# Shaping an antibody Fv against archaeal elongation factor 1-beta

The target is elongation factor 1-beta from Archaea: MELNLAVNMRIMPEGVETDLNEIKEKLNGIVEKYGKVNSADAKPIAFGLKALEVVVLLNDKKGGTDEIQAEISKIFGVGEVDVTGMTLI

The starting Fv, numbered sequentially along each chain: VH: QVQLVQSGAEVKKPGSSVKVSCKASGYFSNKLYLSWVRQAPGQGLEWIGGIIEESGKANYNAKFQGRVTITVDKSTTTAYMELSSLRSEDTAVYFCARVYQMEDYGASVVWGQGTTVTVSS VL: DIQMTQSPSSLSASVGDRVTITCKASQSISNNLAWYQQKPGKAPKFLIYAASSRASGVPDRFSGSGSGTDFTLTISSLQPEDFATYFCQQYDSSPVTFGQGTKLEIK

Structure prediction before any mutation:
């Protein structure tokens, strides 16, 4: 199936001490059911808090965004998951 | 919209303590980090410490370790900063600042209006 | 502690001018840098994070650049409402520290 949709997500940790690498390591297992993780990078915000910015590649007709968002939200240490953009490629 | 409302100005004597409150109102926020920062008259900003609102776990600038306690009351959405053994050089405006997730966009930082604490004999 | 040094301490400029303010860290902080605007008697306002990302609602005329130790805030076309003091904040390591501020006065 063609991966023609890039979905940008922002994962906010529960706090400044949360290990973002442990969250990153669990992304592939969740996303592979629907597509592929294109990138996952920590982005500093302020006062020591960092967000994990993730791009996933999906098929626009099969979807999977809501399911991925819900599953990522269940990872230990994840506070919030937002979809920040979608782009057909 | 998240708003942070702080308690009123205080005049204190050296050696006493002050407890400043910072209450969130308006649009609720998720699991976030709240910091306390002070600004002495005509001076820059100095970070005191912060607290992870979900866990209640605080971390402090070593300069204030042993004199400051930061807490949160989740039932009232209010954070507190208590500074003890006050000295004249603790005279400053004290701000709370919250990192939060915006509904439509990424994270943001909102600041309370500030609380003036004056320490004089 | 990481020292943050801003330059200049103050400057005067006219509406429409391009203004640059610099912030130098005493050691590398990668891109763990934010900029804040503070008007007299008010709390700081969040402008830039991650050295170059604009916070929500911040006009396009504000931009940030740099990495490592040298950082720049640029206002491409100064407006009357931009009169303020600007602070950088490093959050690479504890304690969080701020630059001493740059006061921007409009001629």
């Amino acid at each position: 199936m063609e991966l023609n949709l890039a979905v940008n997500m922002r994962i906010m940790p529960e706090g400044v001490e949360t290990d973002l690498n442990e969250i990153k390591e669990k992304l592939n297992g969740i996303v592979e059911k629907y597509g592929k993780v294109n990138s996952a990078d920590a982005k500093p915000i302020a006062f020591g808090l960092k967000a994990l910015e993730v791009v996933v590649l999906l098929n626009d007709k099969k979807g999977g965004t809501d399911e991925i968002q819900a599953e990522i939200s269940k990872i230990f240490g994840v506070g919030e998951v937002d979809v920040t953009g979608m782009t057909l490629i | 919209q998240v708003q942070l409302v702080q308690s009123g100005a205080e005049v204190k004597k050296p050696g006493s303590s002050v407890k400043v409150s910072c209450k969130a109102s308006g649009y609720f926020s998720n699991k976030l980090y709240l910091s306390w920062v002070r600004q002495a008259p005509g001076q820059g900003l100095e970070w005191i410490g912060g607290i992870i609102e979900e866990s209640g776990k605080a971390n402090y600038n070593a300069k204030f370790q042993g004199r400051v306690t930061i807490t949160v009351d989740k039932s009232t959405t209010t954070a507190y900063m208590e500074l003890s053994s006050l000295r004249s050089e603790d005279t400053a405006v004290y701000f709370c600042a919250r990192v939060y997730q915006m509904e439509d966009y990424g994270a943001s930082v909102v600041w309370g209006q500030g609380t003036t604490v004056t320490v004089s004999s | 502690d990481i020292q943050m040094t801003q330059s200049p301490s103050s400057l005067s400029a006219s509406v429409g001018d391009r203004v640059t303010i610099t912030c130098k860290a005493s050691q590398s902080i990668s891109n763990n840098l934010a900029w804040y605007q503070q008007k007299p008697g008010k709390a700081p306002k969040f402008l830039i994070y991650a050295a170059s990302s604009r916070a929500s609602g911040v006009p396009d005329r504000f931009s940030g650049s740099g990495s490592g130790t040298d950082f720049t805030l640029t206002i491409s076309s100064l407006q009357p409402e931009d009169f303020a003091t600007y602070f950088c904040q490093q959050y690479d390591s504890s304690p969080v520290t701020f630059g001493q501020g740059t006061k921007l006065e409009i001629k």

All structures and binding changes described here are computational predictions rather than laboratory observations.

## The VL loops

Candidate 1 carries VL N32F, which, according to the structural model, leaves binding about the same. VL Asn32 rests against target Pro44, and the larger Phe also reaches target Ala42, Lys43 and Lys50. VL Asp92 gains a salt bridge to target Lys50, while VH Lys57 loses one to target Glu17. Gains and losses may cancel, and the starting design remains the reference, the best sequence so far.

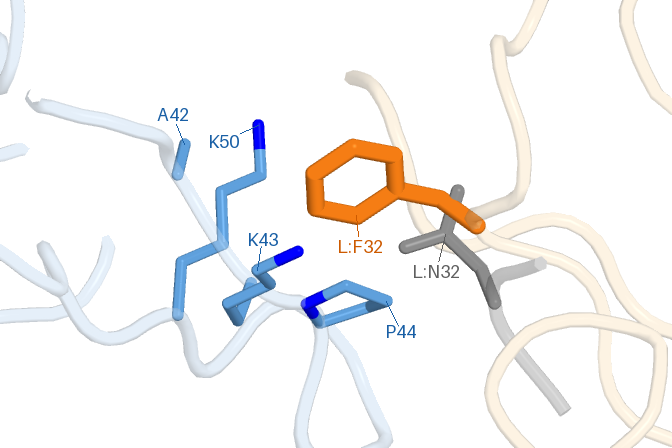
VL N32F, with the old side chain in gray, the new one in orange, and target Ala42, Lys43, Pro44 and Lys50 in blue. Here and below, any dashes link polar atoms that lie close in one sampled model; the description keeps to bonds found in a majority of the models.

For candidate 2, VL Y91F, the predicted affinity improves greatly. Both rings lie along target residues Pro44 to Gly48, but Phe gives up the hydrogen bond that Tyr makes to the backbone of target Ile45. A buried hydroxyl must shed its water, and here that cost may exceed what the bond repays. This candidate becomes the reference.

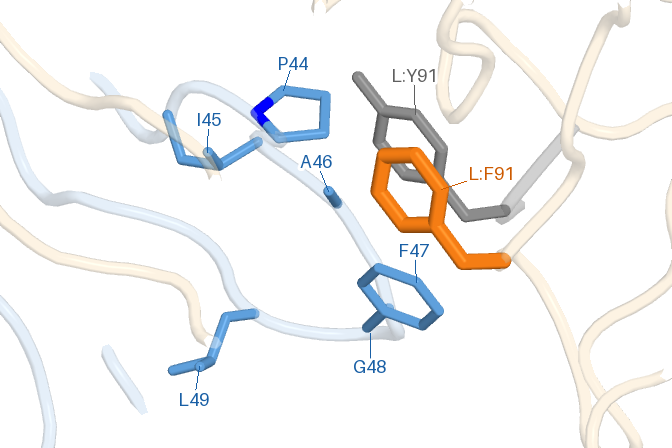
VL Y91F beside target residues Pro44 to Leu49.

With VL F91V, candidate 3 is predicted to bind far less avidly. Of the stretch covered by the ring, the short, branched Val reaches only target Ala46, and VL Gln89 loses its hydrogen bond to the backbone of target Phe47. Hydrophobicity alone seems insufficient without the ring's reach and flat face. VL Phe91 stays.

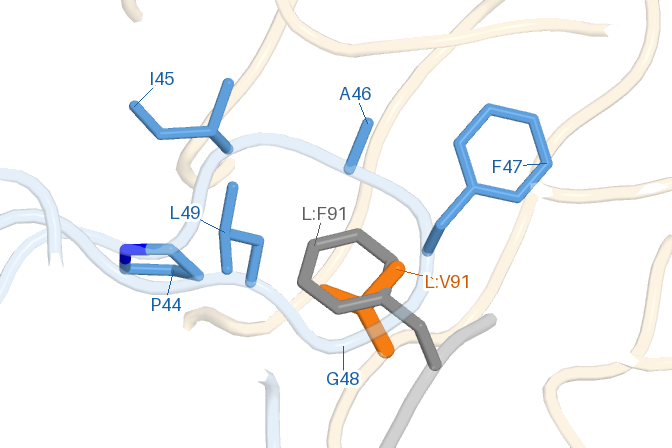
VL F91V beside target residues Pro44 to Leu49.

## CDR-H1 and the cleft between VH and VL

Given VH L32Y in candidate 4, the model expects improved binding. VH Leu32 lies against target Met12, whereas Tyr only grazes target Glu14. Elsewhere, VH Val99 picks up target Met12 and VH Lys57 settles against target Glu17, but VH Tyr33 leaves target Phe47. These exchanges do not clearly explain the gain. The substitution joins VL Y91F in the reference.

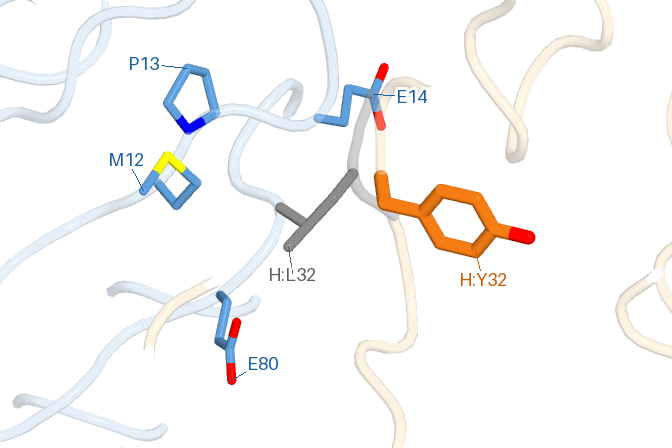
VH L32Y near target Met12, Pro13, Glu14 and Glu80.

Candidate 5, containing VH Y32H/A97F, binds far more loosely in the prediction. The model cannot place it reliably, so its contacts are unknown. In the reference, the small VH Ala97 touches target Phe47, and a ring here could crowd that residue out. The effect of VH His32 cannot be separated, however, and neither substitution is kept.

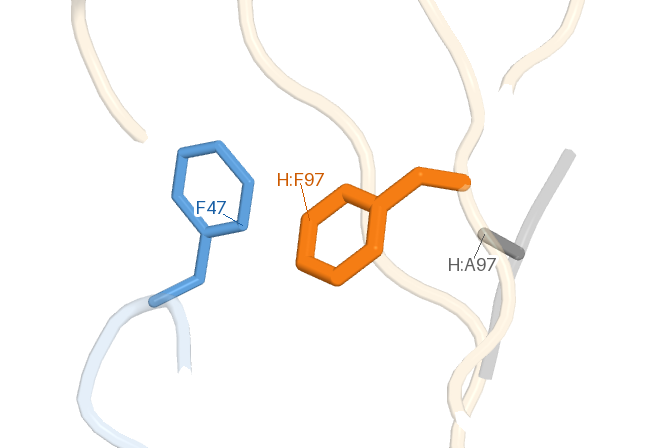
VH A97F with target Phe47.

Candidate 6, VL S53N/F91R, is computed to bind far more weakly than the reference, and it too lacks a dependable pose. In the reference, VL Ser53 hydrogen-bonds to target Lys43 and VL Phe91 covers a largely nonpolar stretch. Putting a charged Arg against that stretch is a plausible cause, though VL Asn53 may contribute. The pair is set aside.

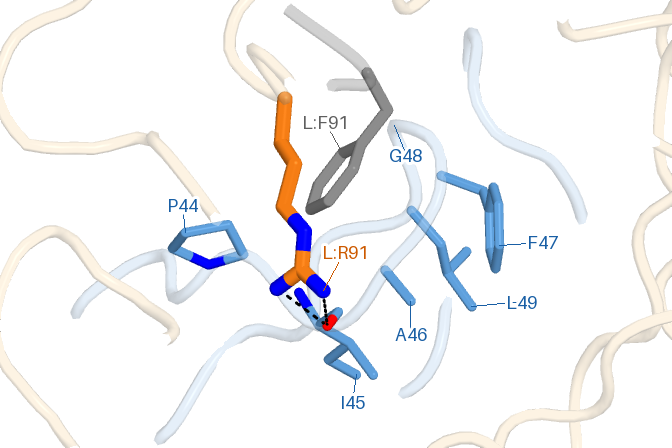
VL F91R with target residues Pro44 to Leu49.

According to the structural model, VH K57N/VL Q89L in candidate 7 decreases binding sharply. The neutral VH Asn57 loses the salt bridge to target Glu17 and merely brushes target Glu14 and Gly15. VL Gln89 touches target Phe47 and hydrogen-bonds to its backbone, whereas Leu, with no polar side-chain group, makes no stable contact. Either loss could matter, and the reference stands.

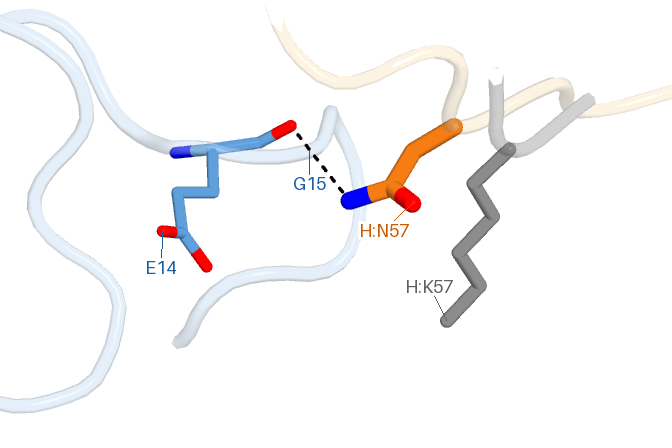
VH K57N near target Glu14 and Gly15, with the old binder superimposed on the new pose.

For candidate 8, VL F91Y, the predicted affinity declines steeply. Restoring the hydroxyl, now alongside VH Tyr32, leaves no trustworthy pose to inspect. The result agrees with candidate 2 and suggests that this site prefers a wholly nonpolar ring. VL Phe91 is retained.

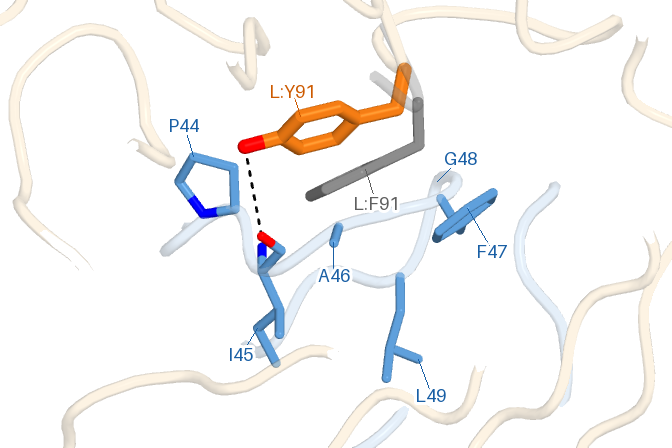
VL F91Y with target residues Pro44 to Leu49.

## Around target Ile45 and Phe47

With VH S29D/VL Y49N, candidate 9 is expected to bind much less avidly. VH Ser29 only skims target Gly79 and Glu80, and Asp finds no lasting partner. VL Tyr49, a framework residue, lies against target Lys43 and Ile45; Asn replaces that packing with a hydrogen bond to the Ile45 backbone. The pose shifts, and VH Lys57 loses its salt bridge. Removing the ring or placing a negative charge near target Glu80 could be responsible. Neither substitution is carried forward.

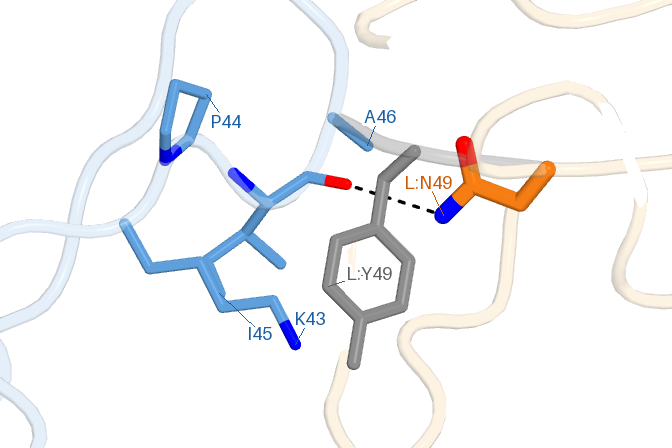
VL Y49N beside target Lys43, Pro44, Ile45 and Ala46.

Given VH V99L in candidate 10, the model expects diminished binding. In CDR-H3, Leu keeps the contacts that Val makes with target Met12, Ile45 and Leu49 but loses Ala46. New hydrogen bonds, from VH Tyr32 to target Glu80 and between the backbones of VL Ala50 and target Pro44, apparently do not compensate. The more compact Val may fit this space better, and it stays.

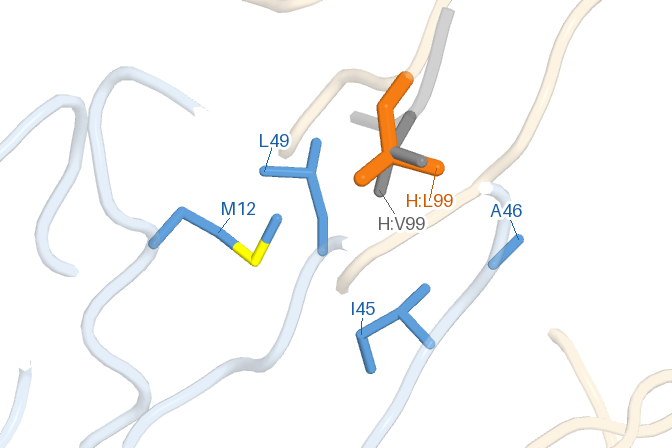
VH V99L among target Met12, Ile45, Ala46 and Leu49.

Candidate 11, containing VH S35G, is modelled as binding more loosely. VH Ser35 in CDR-H1 touches target Phe47, while Gly has no side chain to offer. Neighbouring contacts rearrange, with VH Tyr33 gaining target Phe47 and losing Leu49. A small cavity or a more flexible backbone could account for the decline. The reference keeps Ser.

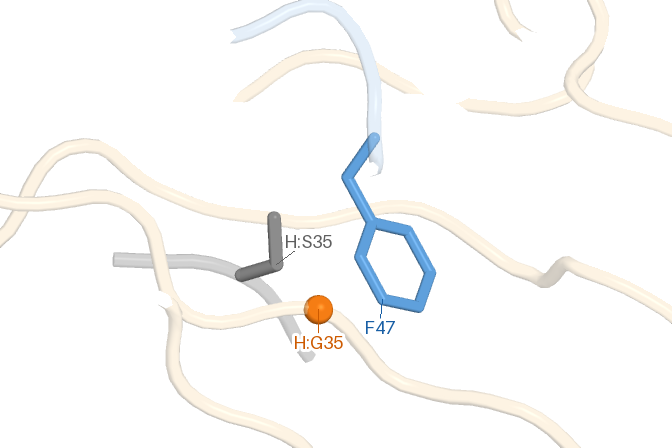
VH S35G with target Phe47.

## The rim formed by CDR-H2, CDR-H3 and CDR-L2

Candidate 12, VH K57R/A107P, is computed to bind more tightly than the reference. VH Arg57 preserves the packing and salt bridge with target Glu17. VH Pro107 keeps the contact that Ala makes with target Ile45 and extends to target Arg10, while VH Tyr33 and Val99 gain contact with target Phe47. Proline may also stiffen CDR-H3, but neither substitution is tested alone. Both enter the reference.

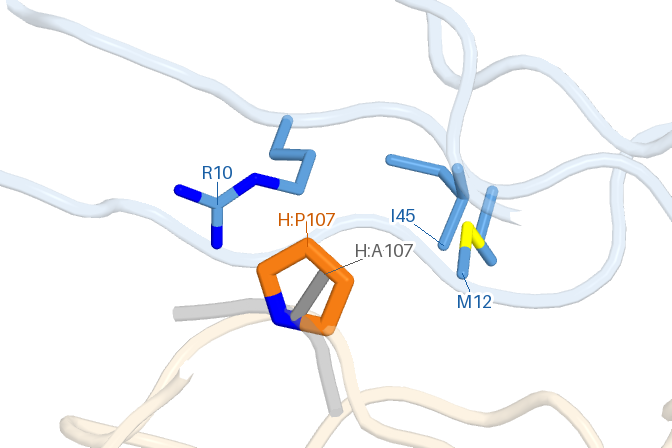
VH A107P near target Arg10, Met12 and Ile45.

According to the structural model, VL A50F in candidate 13 greatly decreases binding. VL Ala50 in CDR-L2 sits against target Lys43, and with Phe in its place no reliable complex emerges. There may be too little room for a ring where the two surfaces meet. Ala is retained.

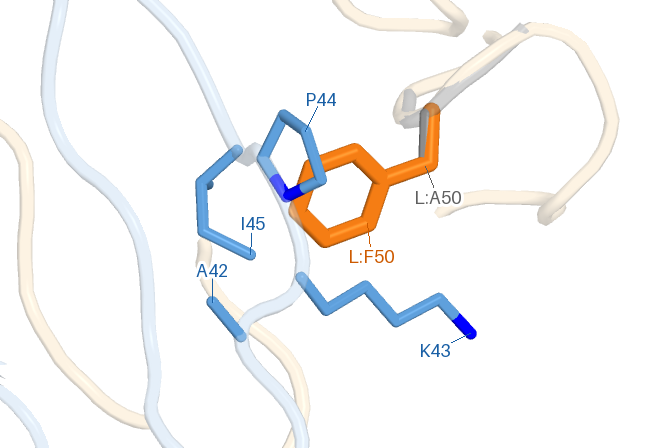
VL A50F, superimposed on the earlier design's pose, with target Ala42, Lys43, Pro44 and Ile45.

For candidate 14, VH Q101V/VL A50M, the predicted affinity falls a long way. VH Gln101 hydrogen-bonds to target Arg10 and to the backbones of Arg10 and Glu80. Val still touches target Arg10 and Met12, but loses those bonds and the contact with Asp82. VL Met50 keeps target Lys43 and adds Pro44. The missing hydrogen bonds offer one explanation and, in view of candidate 13, bulk at VL position 50 offers another. The reference is unchanged.

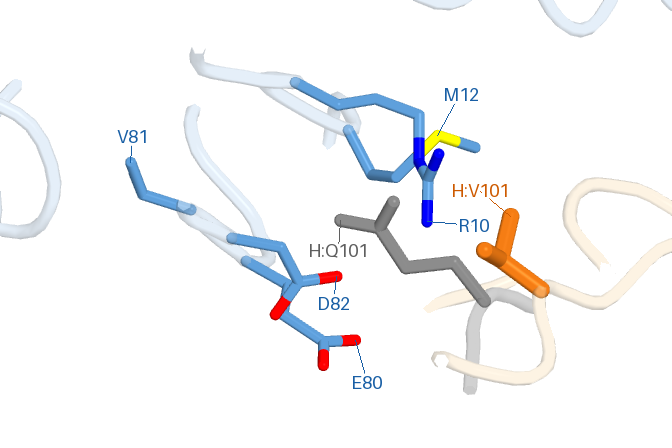
VH Q101V with target Arg10, Met12, Glu80, Val81 and Asp82.

Given VH E54K/Y100G in candidate 15, the model expects improved binding. VH Glu54 lies against target Glu14, and Lys turns this pairing of like charges into a salt bridge. VH position 100 makes only glancing contact as either Tyr or Gly, though Gly could let CDR-H3 settle differently, and the contacts of neighbouring VH Gln101 do change. The charge reversal is an appealing explanation, but its share is not isolated. Both substitutions are kept.

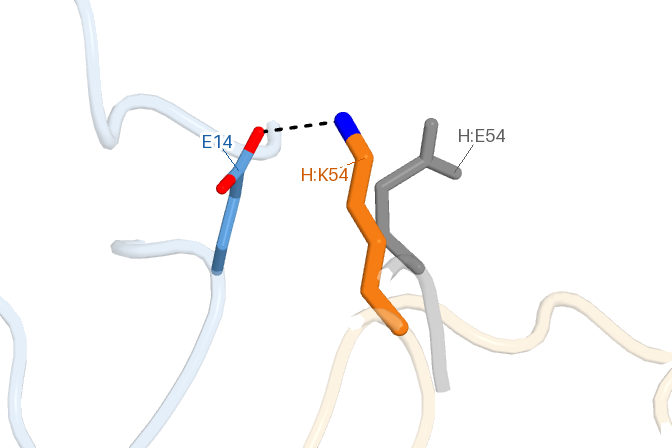
VH E54K with target Glu14.

## The whole interface

Candidate 15 is the best of the series and is predicted to bind far better than the start, with a confidently modelled interface. It combines VH L32Y/E54K/K57R/Y100G/A107P with VL Y91F.

Its sequence: VH: QVQLVQSGAEVKKPGSSVKVSCKASGYFSNKYYLSWVRQAPGQGLEWIGGIIEKSGRANYNAKFQGRVTITVDKSTTTAYMELSSLRSEDTAVYFCARVGQMEDYGPSVVWGQGTTVTVSS VL: DIQMTQSPSSLSASVGDRVTITCKASQSISNNLAWYQQKPGKAPKFLIYAASSRASGVPDRFSGSGSGTDFTLTISSLQPEDFATYFCQQFDSSPVTFGQGTKLEIK

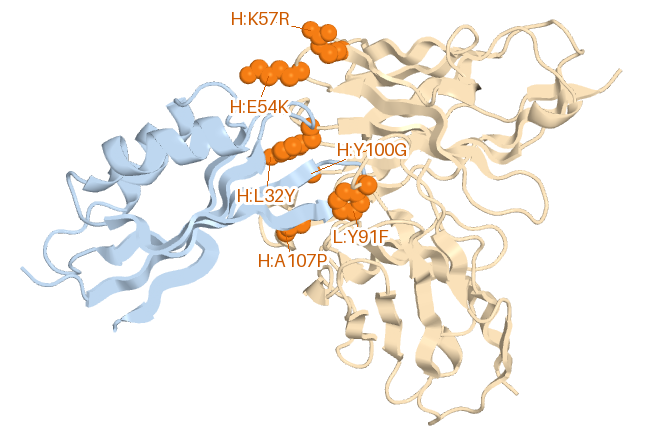
The final complex, with the target in pale blue, the binder in pale orange and the side chains that differ from the start as orange spheres.

The predictions favor a binder that encloses the target's loop residue Phe47 between its two domains. VH Tyr33, Ser35, Val37, Trp47, Ala97, Val99, Val109 and Trp111 line this pocket, together with VL Gln89, Phe91, Val96 and Phe98. Single substitutions give the firmest guidance: a nonpolar ring at VL 91 rather than Tyr or Val, the compact Val over Leu at VH 99, and Ser over Gly at VH 35. Outside the pocket, they favor a small residue at VL 50 and Tyr over Leu at VH 32, which in the final complex touches target Met12 and Leu49 and hydrogen-bonds to Glu80.

Paired substitutions suggest, less firmly, positive charges at VH 54 and 57 facing target Glu14 and Glu17, hydrogen-bonding Gln at VH 101 and VL 89, an aromatic ring at VL 49, and Gly100 and Pro107 in VH. The changes to avoid, on these predictions, are a hydroxyl or charge at VL 91, added bulk at VL 50 and probably VH 97, and the removal of polar partners for the target's backbone and acidic loop.